A binder at this site had to cover nonpolar side chains while accommodating the acidic and polar groups around them. The target was a pyridoxamine 5'-phosphate oxidase-like FMN-binding protein from Halobacteria, or possibly one domain of it, and the binder was a helical minibinder of 66 residues. All structures and outcomes here were computed, with no experimental measurement behind them.

Target sequence: MTATALTRDEIDAFLRAQGTGVLSLTDGAETYAVPESFGYEGGSLYFQLVSDSDSQKLSFIETTNIATLTAFTDDPPRSVLVRGPLEPVPEADQERASSAIAANATIPALNVSLETATDELAFEFYRLVPRELSGRAFDPGP

Starting binder: MSEKIKRIIQLANYGAQNRAVDFEELSEKIFDMIIDVIENDPEATEKGIKFAIKMFKNFVEVREKQ

Here is the predicted structure of the unmutated complex.
């Protein structure tokens, strides 16, 4: 098993194809990590964050200066970390966010609120603006 | 973008990504919301309505193929 760094082009391709990961937030003392679906467009990650009465997620969004998105696959074994500020999508970019999320190639049901009626759900588009990107590939050795 | 259109695109994205959501119920709801926007929302633009319809079509296509 050989570990190598992904090139920027490989990271971009990975993020376009892999539409799910773990979004990690913090209040400086505790961490809060949740699975999320995302779209990747224009160098940024786009999320439709769902809340019903989950103030903990929203509180952690407000206290996090740099969020981390971790995405990985097993076959082939790859991982990508994206670090940067997580911010609300501006009103002018709502269509861009919606389109980016709709275009992801893999869409598991990670935005599930199991027992809340859709009329009671609140949605907000957020974007993670990357300051750091890194990726690894783990391939069979020679 | 009007608030009603924003809600339509949000629900369409949610339904496309969440297979646990009842397809027939949500599709009927979104369709009714689009009609309501066309008839009753003075803040909705033609561009915004076309985008909402695009997102509704995406929801239907994703759910029918999976």
């Amino acid at each position: 098993m050989t570990a190598t760094a992904l090139t920027r082009d490989e990271i971009d391709a990975f993020l376009r194809a892999q539409g799910t990961g773990v979004l990690s937030l913090t209040d400086g003392a505790e961490t809060y990590a949740v699975p999320e679906s995302f779209g990747y467009e224009g160098g940024s990650l786009y999320f439709q964050l769902v809340s019903d009465s989950d103030s903990q997620k929203l509180s952690f969004i407000e206290t996090t200066n740099i969020a981390t998105l971790t995405a990985f696959t097993d076959d082939p074994p790859r991982s990508v970390l994206v670090r940067g500020p997580l911010e609300p999508v501006p009103e002018a970019d709502q269509e861009r966010a919606s389109s980016a999320i709709a275009a992801n190639a893999t869409i598991p049901a990670l935005n599930v609120s199991l027992e809340t009626a859709t009329d009671e759900l609140a949605f907000e588009f957020y974007r993670l603006v990357p300051r750091e990107l890194s990726g690894r590939a783990f391939d069979p050795g020679p | 973008m009007s608030e009603k259109i924003k809600r339509i695109i949000q629900l369409a994205n949610y339904g496309a990504q969440n297979r646990a959501v009842d397809f027939e119920e949500l599709s009927e709801k979104i369709f009714d919301m689009i009609i309501d926007v066309i008839e009753n929302d003075p803040e909705a633009t033609e561009k915004g309505i076309k985008f909402a319809i695009k997102m509704f079509k995406n929801f239907v296509e994703v759910r029918e193929k999976q």

Helix 1 of the binder supplied most of the starting interface, with R7, Q10, L11 and Y14 gathered around F123 on a target strand. From helix 3, binder F51 and M55 leaned against the target helix bearing S98. Each edit was made on the best design so far, called the baseline, and was carried forward only if it improved on it.

## Trial 1: I9T

The I9T substitution was predicted to leave affinity about unchanged. Binder I9, in helix 1, grazed target Q48, Q94, S98 and F125, and threonine retained light contact with Q48 and S98. Both side chains branch at the beta carbon, which may have made the exchange easy.

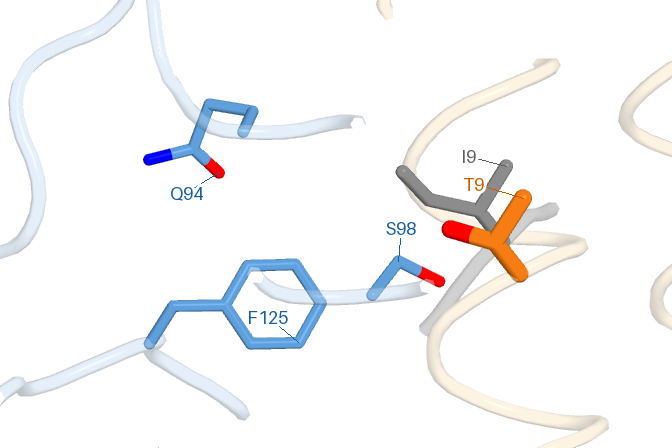
I9T, with the old side chain gray, the new one orange, and target Q94, S98 and F125 blue. Each close-up shows one of several predicted models, with close polar atoms joined by dashes; the text counts only contacts that most of the models share.

## Trial 2: Y14S

With Y14S in place, the target was predicted to be engaged far worse than by the baseline. The helix 1 tyrosine had rested against target V50, T118, L121 and F123. The serine variant could not be placed reliably, so its contacts were unknown, but such a short side chain probably left this largely nonpolar patch uncovered.

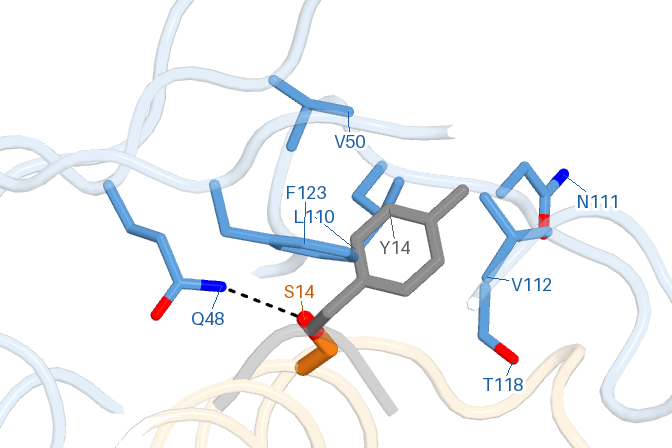
Y14S among target residues including V50, L110, T118 and F123.

## Trial 3: R19K

The R19K variant showed essentially unchanged binding in the prediction. Binder R19 sat in a loop and only brushed target A109, while lysine made no lasting contact. The positive charge remained, and there was apparently little interaction to lose.

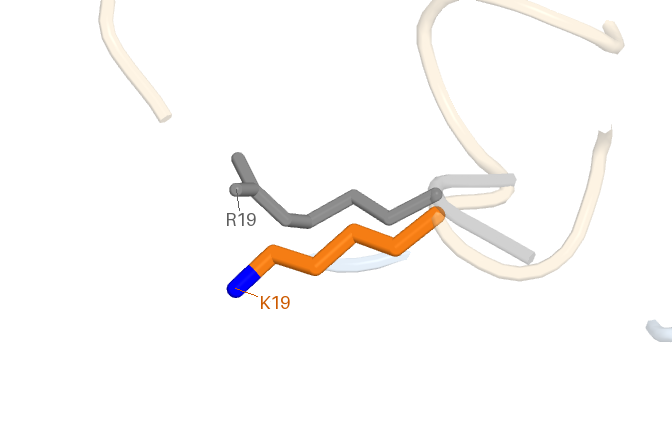
R19K, with no target residue near enough to draw.

## Trial 4: R19E

With R19E, computed binding came out about equal to the baseline. Glutamate also gave up the faint contact with target A109 and found no partner. Tolerance of a full charge reversal suggested that this loop position lay outside the working interface.

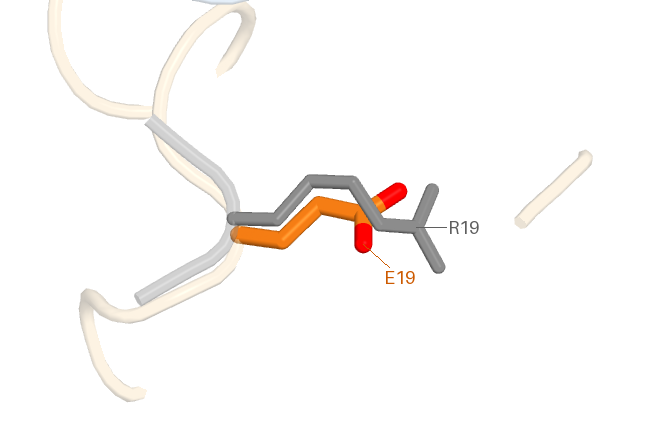
R19E, with no target residue within drawing range.

## Trial 5: I9Q

The I9Q substitution reduced predicted affinity for the target. Glutamine settled against target S98 but lost isoleucine's light contacts with Q48, Q94 and F125. Since polar threonine had been tolerated, the longer reach or missing beta branch was a likelier cause than polarity alone.

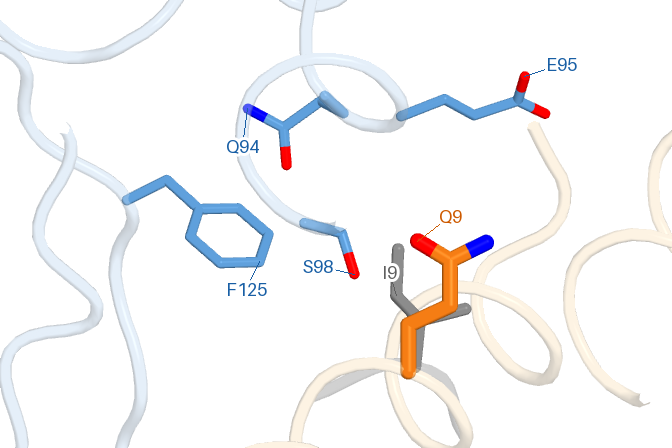
I9Q beside target Q94, E95, S98 and F125.

## Trial 6: Q10W

With Q10W in place, the modelled binder engaged the target better, and this design became the baseline. In helix 1, glutamine had lain against target Q48, F123 and F125 and hydrogen-bonded to the F123 backbone. Tryptophan kept the packing with Q48 and F123 and a backbone hydrogen bond to Q48, and it reached target V50 and L110. Its broad indole ring plausibly buried more nonpolar surface.

The binder also shifted as a whole. Among other changes, binder K6 lost its salt bridge to target E91 and gained a backbone hydrogen bond to target Q48, so the benefit may not have been purely local.

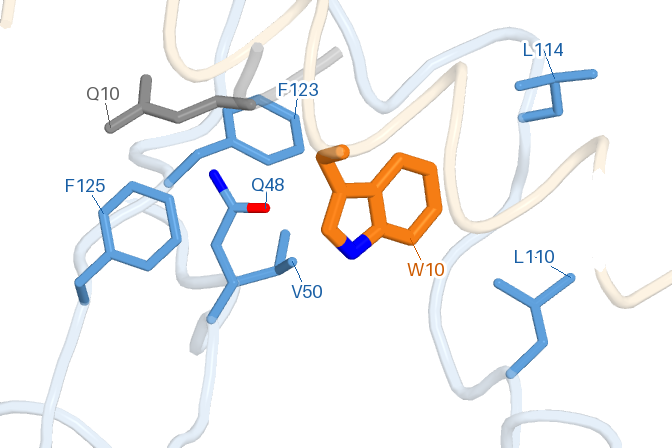
Q10W among target Q48, V50, L110, L114, F123 and F125.

## Trial 7: F51L

The F51L variant was predicted to bind about as well as the baseline. Leucine met target E95 and S98 from helix 3, as phenylalanine had, although binder M1 lost its contact with E95. A smaller hydrophobic side chain seemed sufficient in this background.

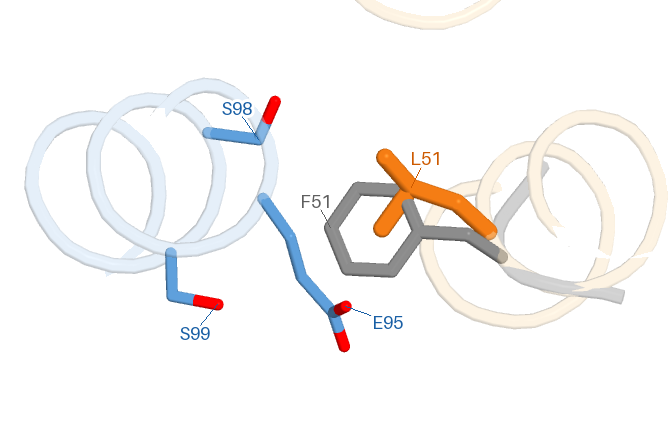
F51L beside target E95, S98 and S99.

## Trial 8: R7K

With R7K, predicted binding came out level with the baseline. Both helix 1 residues hydrogen-bonded to the target T118 backbone and touched F123. Lysine traded packing against T118 for packing and a salt bridge with target D119. Surface ion pairs often yield little because they compete with water, which may explain the even result.

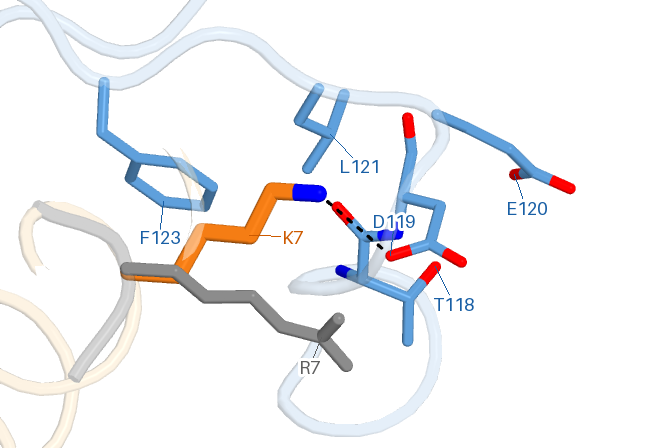
R7K near target T118, D119, E120, L121 and F123.

## Trial 9: Y14R

The Y14R substitution was roughly neutral for computed affinity. In the shifted pose, binder Y14 lay against target L110 and L114, whereas arginine lay against I107. Arginine's long aliphatic stem can cover nonpolar surface as serine cannot, so reach may have mattered more than aromaticity, though serine was tested on an earlier baseline.

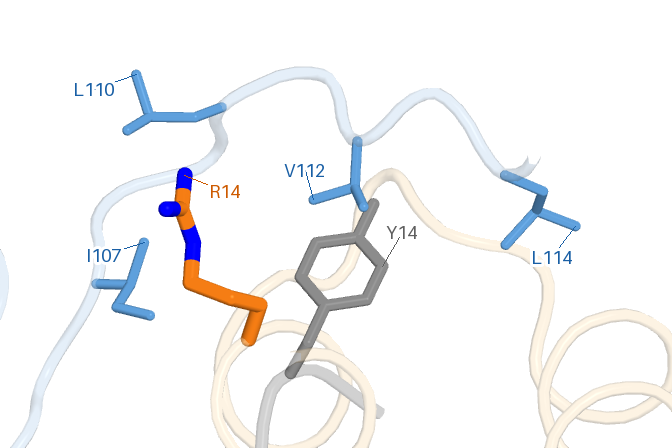
Y14R near target I107, L110, V112 and L114.

## Trial 10: M1Y

With M1Y in place, predicted engagement of the target fell far below the baseline. At the binder's N-terminus, methionine had nestled against target Q94 and E95 and made a backbone hydrogen bond to E91. Tyrosine lost only the E95 contact. A rigid ring may have fitted less well than a flexible chain, but the contacts did not explain so large a drop.

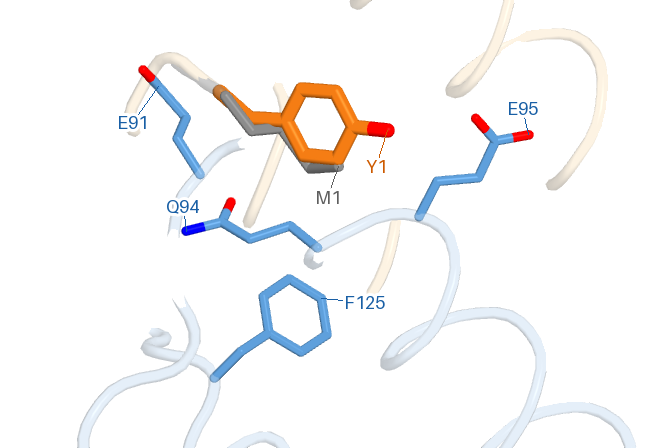
M1Y beside target E91, Q94, E95 and F125.

## Trial 11: K6E

The K6E variant showed greatly reduced binding in the model. Binder K6, in helix 1, had formed a salt bridge with target E124, touched F123 and made a backbone hydrogen bond to Q48. Glutamate lost all of these and ended up near the similarly charged target E91 as the binder moved. An acid between these acidic neighbours probably turned attraction into repulsion.

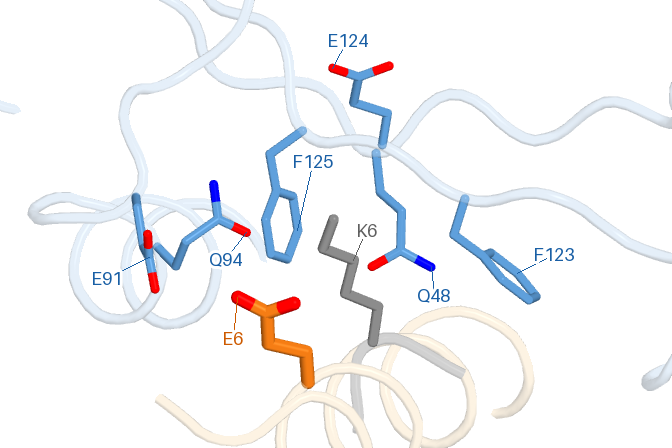
K6E among target residues including Q48, E91, F123 and E124.

## Trial 12: I9R

With I9R, computed binding came out far weaker than for the baseline. Isoleucine had only skimmed target Q48, S98 and F125, and the arginine variant had no dependable binding orientation. Light contact need not mean spare room, and a long, charged side chain may simply not have fitted.

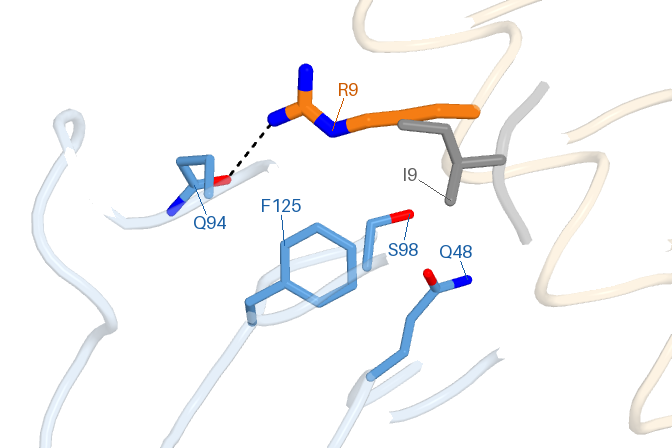
I9R near target Q48, Q94, S98 and F125.

## Trial 13: I9W

The I9W substitution sharply reduced predicted affinity. Again, the complex was too uncertain to show what replaced isoleucine's contacts with target Q48, S98 and F125. Because tryptophan is uncharged, bulk was the simplest explanation shared with arginine.

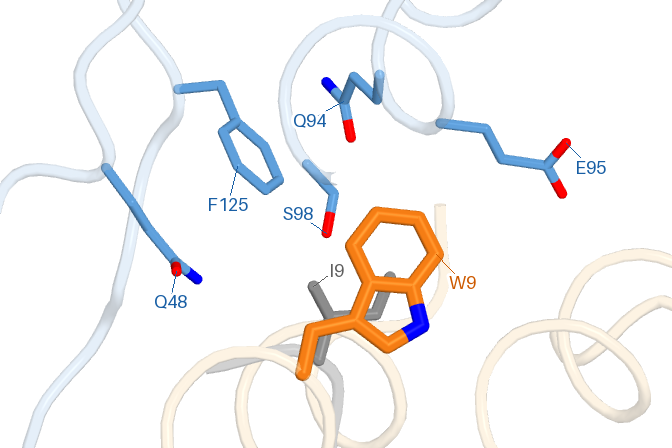
I9W near target Q48, Q94, E95, S98 and F125.

## Trial 14: I9V

With I9V in place, the target was predicted to be engaged better, making I9V+Q10W the baseline. Valine, one carbon smaller, lightly touched the same target residues, Q48, S98 and F125. Elsewhere, binder K47 came to rest on target E95, and binder W10 lost its backbone hydrogen bond to Q48.

The local contacts did not account for the gain, but the series suggested a tight space suited to a compact side chain. Threonine, similar in size, may have gained nothing earlier because its hydroxyl was costly to bury.

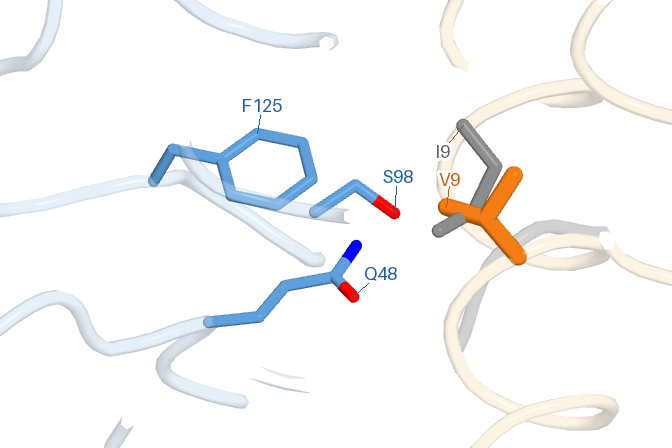
I9V beside target Q48, S98 and F125.

## Trial 15: R7K

The R7K variant, retested on this baseline, again showed little change in predicted binding. Arginine had hydrogen-bonded to the backbone of target T118 and D119 and lain against both residues and F123. Lysine kept only the F123 contact, suggesting that the hydrogen bonds contributed little.

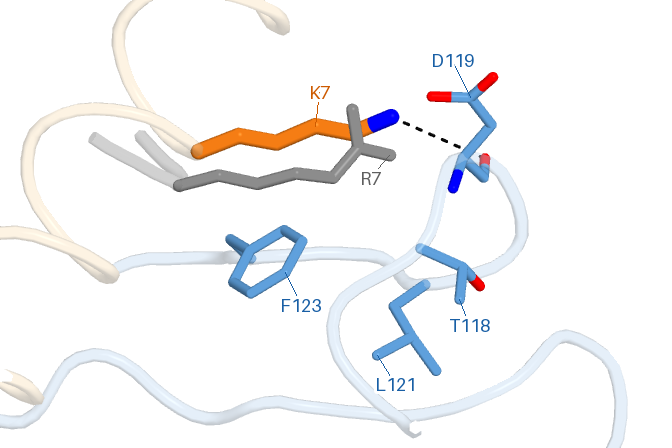
R7K beside target T118, D119, L121 and F123.

## Trial 16: N58H

With N58H, modelled binding came out about equal to the baseline. In helix 3, histidine turned asparagine's glancing contact with target A102 into firmer packing, while binder Q17 lost contact with target I107. These changes may have cancelled, or both may have been unimportant.

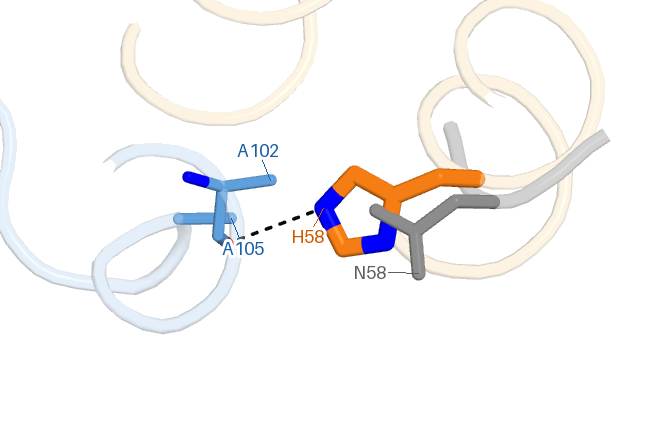
N58H beside target A102 and A105.

## Trial 17: E3K

The E3K substitution enhanced predicted affinity and was added to the baseline. Binder E3, in helix 1, had held a negative charge close to target E124. Lysine formed no persistent contact itself, but binder K6 now packed against E124, while binder R7 lost its hydrogen bond to the target T118 backbone. Relief of repulsion was the likely benefit, perhaps helped by longer-range attraction.

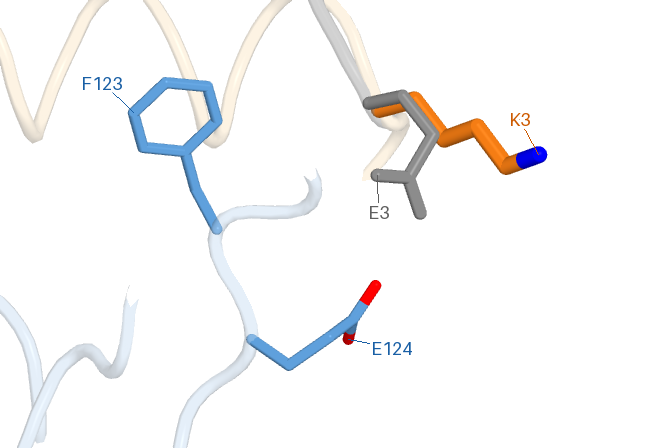
E3K near target F123 and E124.

## Trial 18: F51L

With F51L in place on this baseline, the target was predicted to be engaged worse, and phenylalanine stayed. Leucine kept the contact with target E95 but this time lost S98. Binder M1 again lost E95, and binder R7 regained its hydrogen bond to target T118. The missing S98 contact may explain why a previously neutral edit now carried a cost.

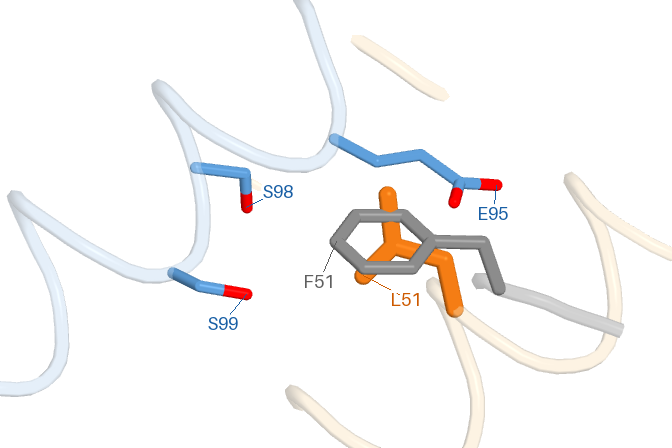
F51L near target E95, S98 and S99.

## The resulting design

The best design overall was E3K+I9V+Q10W. It was predicted to bind far better than the starting binder, and its interface was modelled with confidence.

Final binder: MSKKIKRIVWLANYGAQNRAVDFEELSEKIFDMIIDVIENDPEATEKGIKFAIKMFKNFVEVREKQ

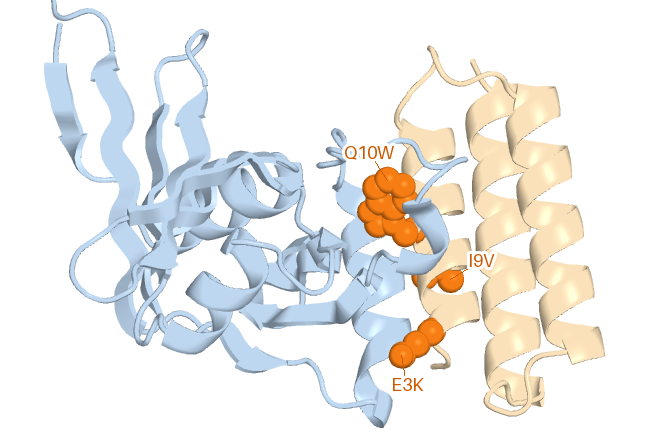
The whole final complex, with the target pale blue, the binder pale orange and the E3K+I9V+Q10W side chains as orange spheres.

## What this target wanted

The predictions favored an interface carried by binder helix 1, with a large aromatic at position 10 against target Q48, V50 and F123, and a small, nonpolar, beta-branched residue at position 9. They also favored lysine at binder position 6, paired with target E124, and lysine over glutamate at position 3. Binder position 14 appeared to need a long side chain, either tyrosine or arginine. Against the target helix bearing Q94, E95 and S98, binder M1 and F51 were the safest residues tried, while binder positions 7, 19 and 58 tolerated their edits.

The predictions disfavored acids near target E124, long or bulky residues at binder position 9, serine at 14, tyrosine at 1 and, in the final background, leucine at 51.